A nanobody at the helical surface of Cas2

The starting design is a 118-residue nanobody that sits against a largely helical surface of the CRISPR-associated endonuclease Cas2 from Weissella soli. All structures and binding outcomes described here are computed predictions, not measurements.

Target sequence: MSKFFNISSEERTHMADKTKSYVLIYDITETKIRTKVSKTLVGFGGIRIQKSSFEFQVRESKFMQIFIAIEEMINDDDSVIGYQIIEVNRYRQANLQFPEAMDSIMVI

Starting design: EVQLVESGGGLVQPGGSLRLSCAASGYTSRGNPMGWYRQAPGKGREFVAAIGRSGLTAYADSVKGRFTISRDNSKNTVYLQMNSLRAEDTAVYYCAAYDVSTGLPAYWGQGTQVTVSS

Predicted complex (target, then binder):
Amino acid sequence: MSKFFNISSEERTHMADKTKSYVLIYDITETKIRTKVSKTLVGFGGIRIQKSSFEFQVRESKFMQIFIAIEEMINDDDSVIGYQIIEVNRYRQANLQFPEAMDSIMVI
Amino acid sequence: EVQLVESGGGLVQPGGSLRLSCAASGYTSRGNPMGWYRQAPGKGREFVAAIGRSGLTAYADSVKGRFTISRDNSKNTVYLQMNSLRAEDTAVYYCAAYDVSTGLPAYWGQGTQVTVSS
């Protein structure tokens, strides 16, 4: 289990806001709705991972607010799923880059 | 035109309880997301709780376990049950309704004062 006890005082202050990592994945059929949802997620500070997935580093209350907003924008046939990531280890194919703000990446 | 009317505020002792109500009119019958925000003197407006159409709820960390948001769609009314009140809960509480096209609060009530006095 990853621990924050070895983090510097400055890093702890920066991270003291109870920020957690989340992945939001959606399956939205209508292009107009899908585009509006993706723009909304960017506006909430989401980092796009794939065409239909975003990563967030936010407080749990904020993630739940984001989830509620997206839930109301989609049709009954659409889906949105959220996961909290407890320990962030990112793996990607060698030709992709994650934003530098993400902690760890393992090239496969 | 969307109108939101809050009620149920007042003066209460620490550890006490209040229930706020927010009656909405001018909405469609779909049960749009609604929430509660609060503003203490000299501070910005802060999120308290929200409830989505499906009943999914979100709470600020400072109120989890003490406050409960609920809704009665037949009355277009959202409630905030506030238990174990503390002095730091003192604020004007605003009901908000979300714009489904943006996912952001777009309609606000006039506010109801909650004062927790020791």
């Amino acid at each position: 289990m990853s621990k924050f006890f070895n983090i510097s005082s400055e890093e702890r202050t920066h991270m003291a806001d109870k920020t957690k990592s989340y992945v939001l994945i959606y399956d939205i059929t209508e292009t107009k709705i899908r585009t509006k949802v993706s723009k909304t997620l960017v506006g909430f500070g989401g980092i796009r991972i794939q065409k239909s997935s975003f990563e967030f580093q936010v407080r749990e209350s904020k993630f739940m607010q984001i989830f509620i907003a997206i839930e109301e924008m989609i049709n009954d046939d659409d889906s949105v799923i959220g996961y909290q990531i407890i320990e962030v280890n990112r793996y990607r194919q060698a030709n992709l880059q994650f934003p530098e703000a993400m902690d760890s990446i393992m090239v496969i | 035109e969307v109108q939101l009317v809050e009620s149920g505020g007042g003066l209460v002792q620490p550890g006490g309880s209040l229930r706020l109500s927010c009656a909405a009119s001018g909405y469609t019958s779909r049960g749009n997301p609604m929430g509660w925000y609060r503003q203490a003197p000299g501070k910005g407006r802060e999120f308290v709780a929200a409830i989505g159409r499906s009943g999914l709820t979100a709470y600020a960390d400072s109120v989890k376990g003490r406050f409960t948001i609920s809704r009665d769609n037949s009355k277009n009314t959202v409630y905030l049950q506030m238990n174990s009140l503390r002095a730091e809960d003192t604020a004007v509480y605003y009901c908000a309704a979300y714009d489904v096209s943006t996912g952001l609060p777009a309609y606000w009530g006039q506010g109801t004062q909650v004062t927790v006095s020791s």

Numbering is sequential along each chain and follows no antibody scheme. In the nanobody's CDR2 loop, Leu56 rests on target Met64, Phe67 and Ile68, Ser54 hydrogen bonds to target Glu71, and Arg53 forms a salt bridge with target Glu72. Residues of CDR1, CDR3 and the framework complete the interface. Each round mutates the best nanobody so far, called the baseline, and is judged against it.

The first round changes Val100 to Ser and Ser101 to Trp in CDR3. Val100 lies against target Glu72, while Ser101 only grazes target Lys36 and Met73. The variant's predicted engagement with the target intensifies greatly, and it becomes the baseline. Ser100 adds a hydrogen bond to Glu72 and Trp101 leans on Lys36, although binder Leu56 leaves target Ile68. A hydroxyl suits a carboxylate, and an indole can cover a lysine's hydrocarbon stem, so either mutation or both may be responsible.

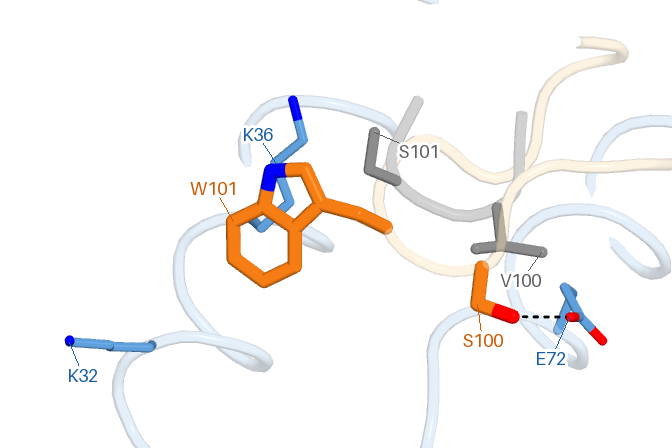
Val100 to Ser and Ser101 to Trp, with old side chains in gray, new ones in orange, and target Lys32, Lys36 and Glu72 in blue. In every panel, a dashed line is a polar contact in that particular model; the text goes by what most predictions agree on, which may be fewer bonds.

The second round changes Leu104 to Ile, where CDR3 meets target Phe44. What this mutation does is reduce predicted binding, and it is set aside. Ile104 still meets Phe44, so the contacts do not explain the loss. Branching nearer the backbone may fit the ring less comfortably.

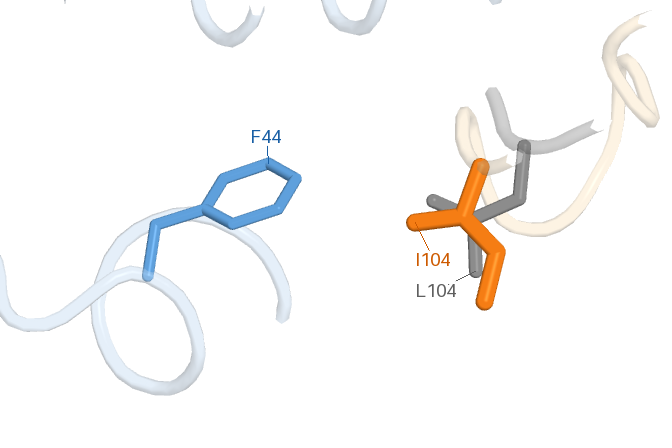
Leu104 to Ile beside target Phe44.

The third round changes Ser54 to Lys in CDR2, where the serine makes backbone and side-chain hydrogen bonds with target Glu71. Modelled affinity falls far below the baseline. Lys54 lies along Glu71 without those bonds or a salt bridge, and binder Ser100 loses its bond to target Glu72. Hydrogen bond geometry seems to matter more here than opposite charge.

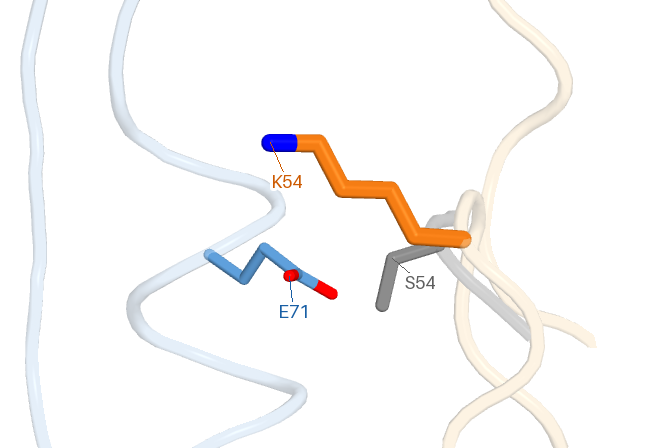
Ser54 to Lys beside target Glu71.

The fourth round combines Tyr59 to Leu in CDR2 with Tyr98 to Lys in CDR3. Tyr59 brushes target Ser61, and Tyr98 brushes target Ile68 and Glu72. The computed interface is much worse than the baseline's. Leu59 stays near Ser61 and Lys98 only skims target Gln65 and Ala69, while binder Ser54 and Ser100 lose hydrogen bonds to the target glutamates. One or both rings may help position neighbouring residues.

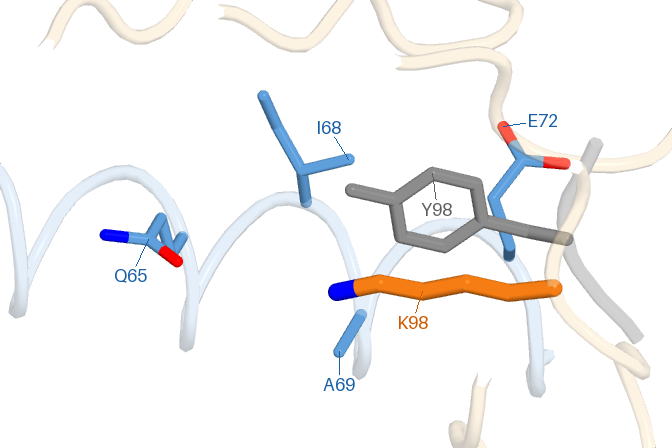
Tyr98 to Lys with target Gln65, Ile68, Ala69 and Glu72.

The fifth round changes Gly103 to Met, at a CDR3 position in faint contact with target Ala69 and Met73. Carrying this mutation, the modelled complex appears far less stable than the baseline. The nanobody cannot be placed reliably, so its new contacts are unknown. The loop may need glycine's small size or backbone freedom.

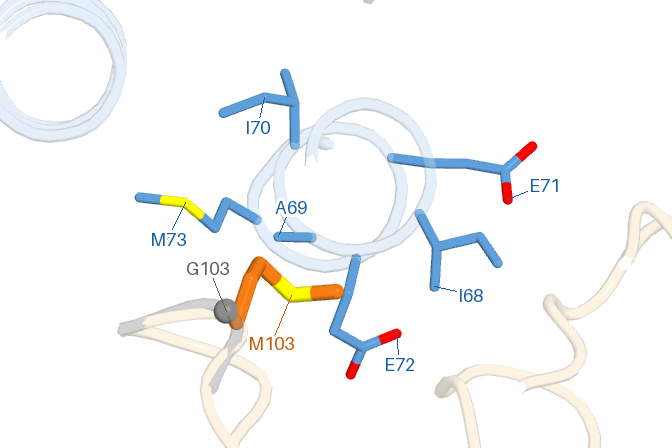
Gly103 to Met, laid onto the baseline's pose, with target residues Ile68 through Met73.

The sixth round pairs Gly52 to Asn in CDR2 with Asp99 to Glu in CDR3. Gly52 just reaches target Ile68 and Glu71, and Asp99 just reaches target Glu72. Predicted binding goes down sharply, and no dependable placement emerges. Crowding by Asn52 is one possible cause, and repulsion between the longer Glu99 and the acidic target surface is another.

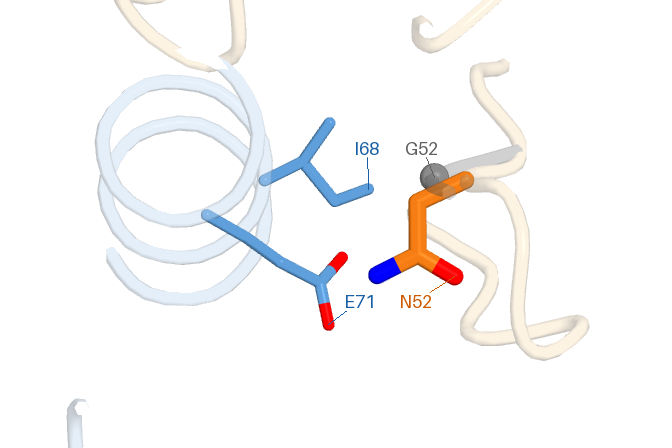
Gly52 to Asn, laid onto the baseline's pose, with target Ile68 and Glu71.

The seventh round changes Ser54 to Asn and Tyr59 to Asn. The serine hydrogen bonds to target Glu71, and the tyrosine grazes target Ser61. Engagement with the target is expected to fade markedly. Asn54 still bonds to Glu71, and binder Asn32, Arg53 and Tyr98 gain contacts, but Ser100 loses its bond to target Glu72. The loops may be settling into a poorer arrangement, and this round cannot assign that to either mutation.

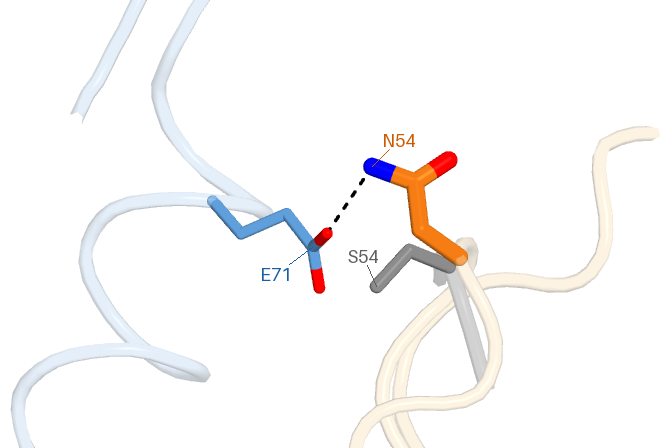
Ser54 to Asn beside target Glu71.

The eighth round changes Leu56 to Gln, where CDR2 covers target Met64 and Phe67. The effect is a large reduction in predicted binding. Gln56 covers the same residues and binder Arg53 gains polar contacts, while the bond from Ser100 to target Glu72 disappears. An amide is probably a poor substitute for leucine on this hydrophobic patch, since it gives up water with little in return.

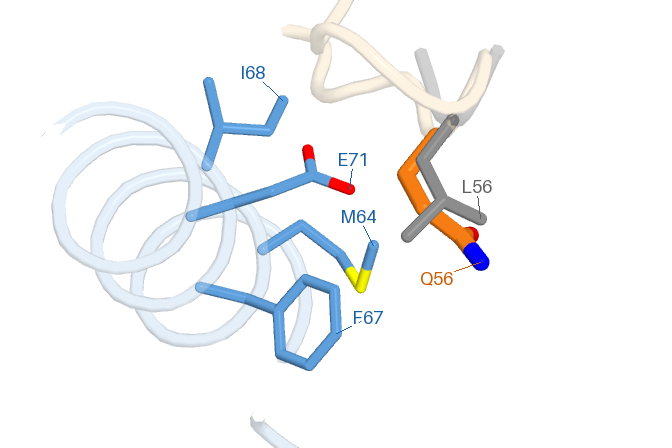
Leu56 to Gln with target Met64, Phe67, Ile68 and Glu71.

The ninth round returns Ser100 to Val and changes Thr102 to Ser in CDR3. Ser100 hydrogen bonds to target Glu72, and Thr102 skirts target Lys36, Thr40 and Met73. Computed affinity falls steeply relative to the baseline. Val100 cannot make the side-chain bond and scarcely reaches Glu72, while Ser102 keeps only a trace of contact with Met73. This fits a useful role for the Ser100 hydroxyl, though the lost threonine methyl may also count.

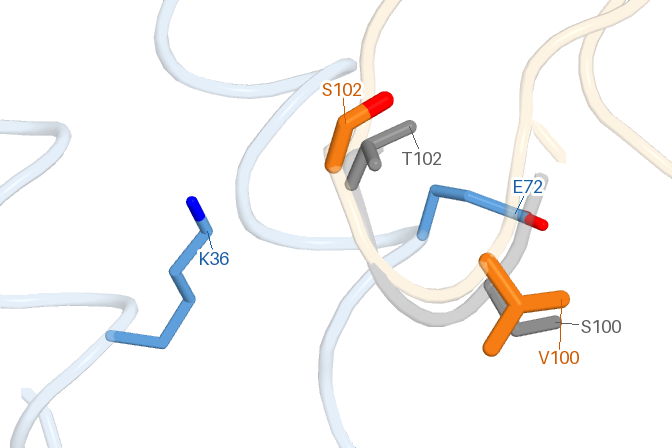
Ser100 to Val and Thr102 to Ser with target Lys36 and Glu72.

The tenth round combines Arg53 to Lys with Gly103 to Leu. Arg53 has a backbone hydrogen bond with target Glu71 and a salt bridge with target Glu72, while Gly103 sits lightly by target Ala69 and Met73. The predicted interface is far poorer than the baseline's. Leu103 nestles against target Thr40, Phe44 and Ala69, but Lys53 keeps neither polar interaction, and binder Ser100 releases Glu72. The new hydrophobic contact may be too little compensation, or may itself displace the loop.

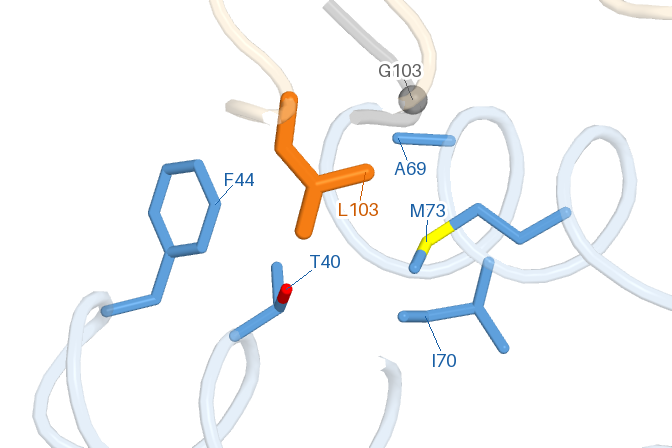
Gly103 to Leu among target Thr40, Phe44, Ala69, Ile70 and Met73.

The eleventh round changes Gly52 to Ser, where the glycine makes glancing contact with target Ile68 and Glu71. The modelled complex appears less stable than the baseline. Ser52 presses on Ile68 and hydrogen bonds to Glu71, but binder Ser54 loses its backbone bond with that glutamate. Space here seems tight enough that a new interaction costs an existing one.

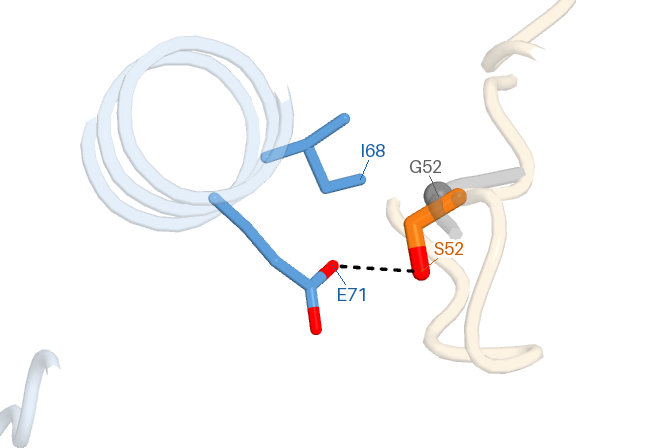
Gly52 to Ser beside target Ile68 and Glu71.

The twelfth round changes Asn32 to Arg in CDR1, where the asparagine hardly reaches target Glu72. Predicted binding goes up, and the mutation joins Ser100 and Trp101 in the baseline. Arg32 forms a salt bridge with Glu72. Its length and positive charge probably let it engage a carboxylate that the short, neutral amide could only approach.

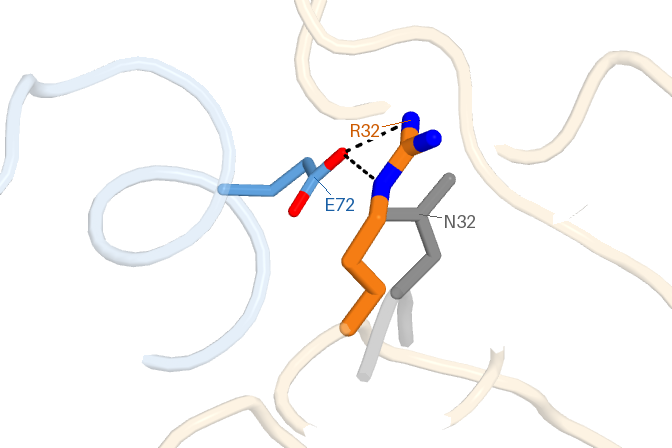
Asn32 to Arg beside target Glu72.

The thirteenth round changes Tyr59 to Asn alone. In the current baseline, Tyr59 has a backbone hydrogen bond with target Ser61. Predicted engagement remains about steady, and the baseline keeps its tyrosine. Asn59 only brushes Ser61, but closer contact between binder Arg32 and target Glu72, plus a salt bridge from binder Lys64 to target Glu60, may compensate. This tolerance points to Asn54 as the likelier problem in the seventh round, although the baseline differs.

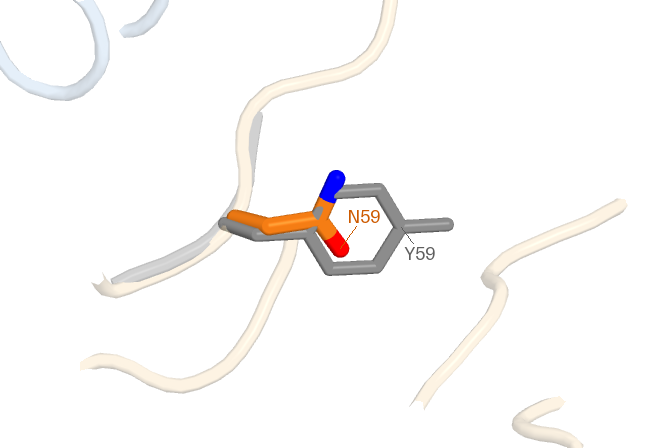
Tyr59 to Asn, with no target residue close enough to be drawn.

The fourteenth round changes Gly52 to Leu, at the edge of target Ile68 and Glu71. What this does is greatly reduce expected binding. Leu52 spreads over target Met64, Phe67 and Ile68, while binder Leu56 loses its hold on that patch and Ser54 loses a hydrogen bond to Glu71. The new leucine apparently competes with a residue that is already well placed, and gains elsewhere do not repay the cost.

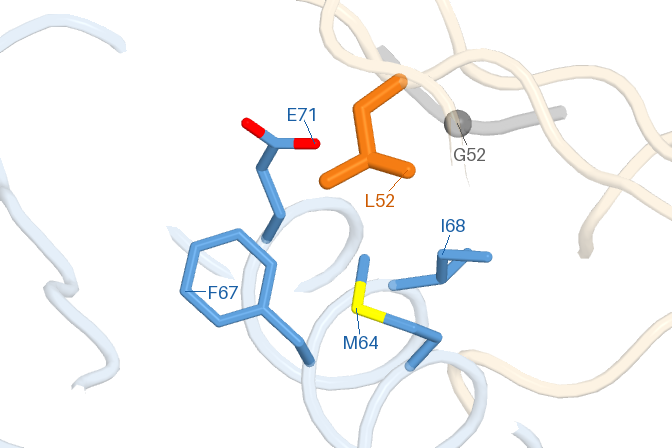
Gly52 to Leu with target Met64, Phe67, Ile68 and Glu71.

The fifteenth round changes Pro33 to Ser in CDR1, where the proline rests against target Ile68 and Glu72. Modelled affinity rises, and this variant becomes the baseline. Ser33 stays against Glu72 and hydrogen bonds to it through both backbone and side chain, while binder Tyr98 takes over from Ser100 in lying against it. Proline has neither a backbone NH nor a hydroxyl, so supplying these donors probably explains the gain.

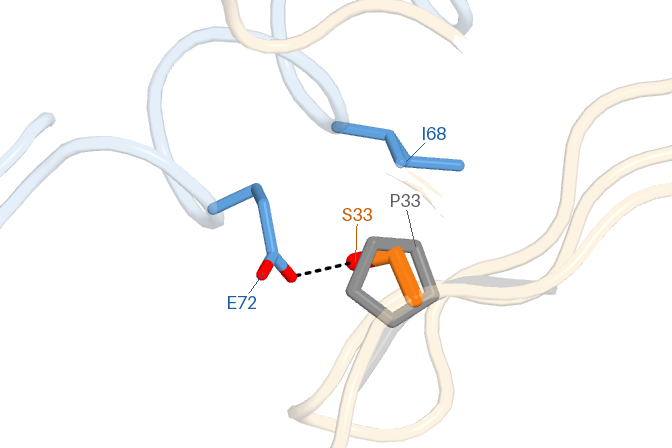
Pro33 to Ser beside target Ile68 and Glu72.

The sixteenth round pairs Ser54 to Asn with Ala58 to Ser in CDR2. Ser54 hydrogen bonds to target Glu71, and Ala58 sits on target Met64 and Gln65. The interface is predicted to be worse than the baseline's. Asn54 keeps a bond to Glu71 and Ser58 adds one to the backbone of target Ser61, but binder Arg53 loses its backbone bond with Glu71. A larger residue in place of Ser54 is again suspect, though Ser58 may contribute.

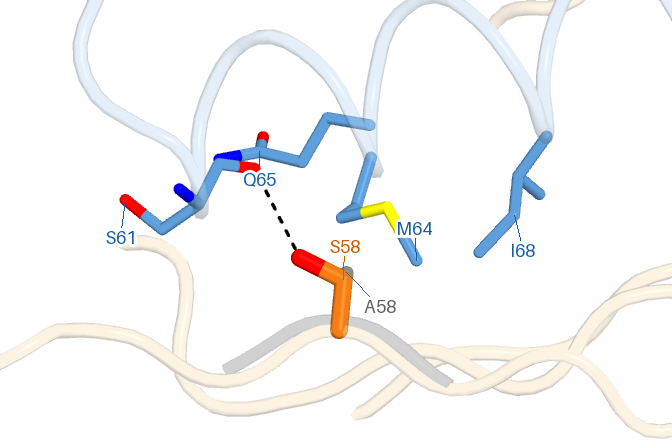
Ala58 to Ser with target Ser61, Met64, Gln65 and Ile68.

The seventeenth round changes Gly52 to Arg, where the glycine still skims target Ile68 and Glu71. With this mutation, the computed complex appears much less stable than the baseline. Arg52 lies across target Phe67 and Ile68 and forms a salt bridge with Glu71. However, binder Ser33 and Arg53 lose close contact with target Glu72, and Arg53 loses its backbone bond with Glu71. The added bulk probably outweighs the favorable charge.

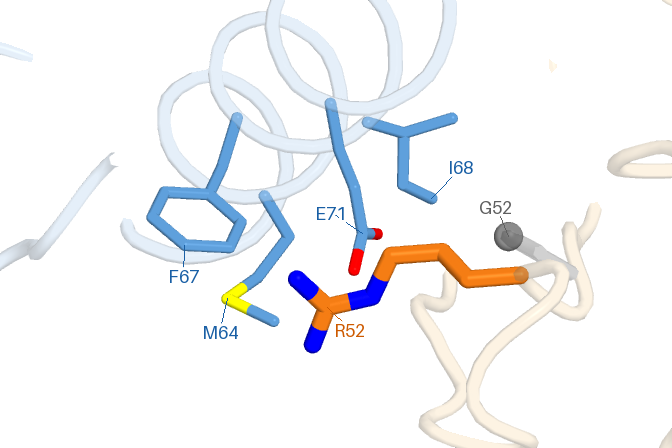
Gly52 to Arg with target Met64, Phe67, Ile68 and Glu71.

The eighteenth round changes Gly52 to Ala, at the same light contact with target Ile68 and Glu71. Predicted binding stays roughly where it is, and glycine is retained. The new methyl meets Ile68, while binder Arg53 loses its backbone bond with Glu71 and its close contact with target Glu72. Gain and loss seem to cancel for a side chain this small.

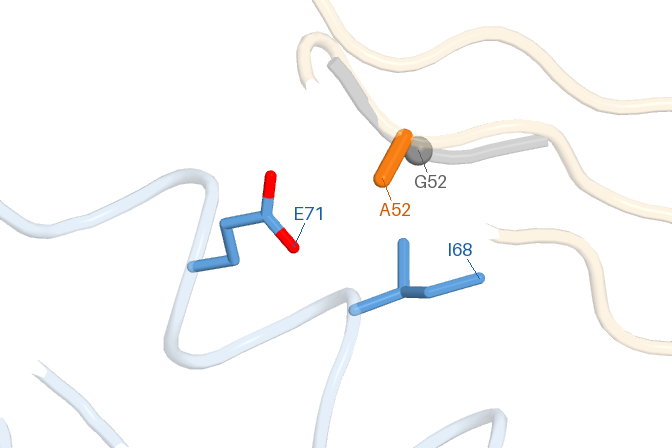
Gly52 to Ala beside target Ile68 and Glu71.

The best design overall comes from the fifteenth round and carries Asn32 to Arg, Pro33 to Ser, Val100 to Ser and Ser101 to Trp. It is predicted to bind far better than the starting design, and its interface is modelled with confidence.

Final design: EVQLVESGGGLVQPGGSLRLSCAASGYTSRGRSMGWYRQAPGKGREFVAAIGRSGLTAYADSVKGRFTISRDNSKNTVYLQMNSLRAEDTAVYYCAAYDSWTGLPAYWGQGTQVTVSS

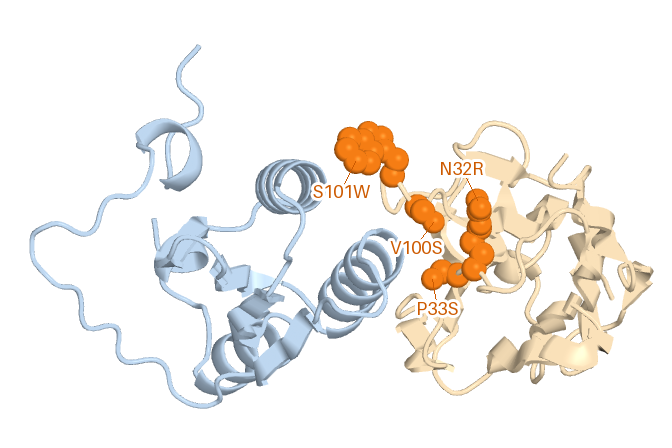
The whole final complex, with the target in pale blue, the nanobody in pale orange, and side chains that differ from the start as orange spheres.

Above all, the predictions favor a binder that surrounds target Glu71 and Glu72 with compact hydrogen bond donors, here Ser33, Ser54 and Ser100. Binder Arg53 extends this network to target Asp76 and the backbone of target Ile74. Arginine is also favored at binder position 32, although its salt bridge is not among the final model's contacts. Around this polar centre, the predictions favor hydrophobic side chains: Leu56 on target Met64 and Phe67, and Leu104 on target Phe44. Trp101 lies along target Lys32 and Lys36, though its own contribution is never isolated.

The predictions argue against anything larger than alanine at binder position 52, a polar replacement for Leu56, and isoleucine in place of Leu104. Every variant that enlarges binder Ser54 or Gly103 also fares worse, whereas Tyr59 tolerates asparagine. Added contacts alone are a poor guide on this surface, because a new side chain often gains them at the expense of neighbours that already hold the target's glutamates.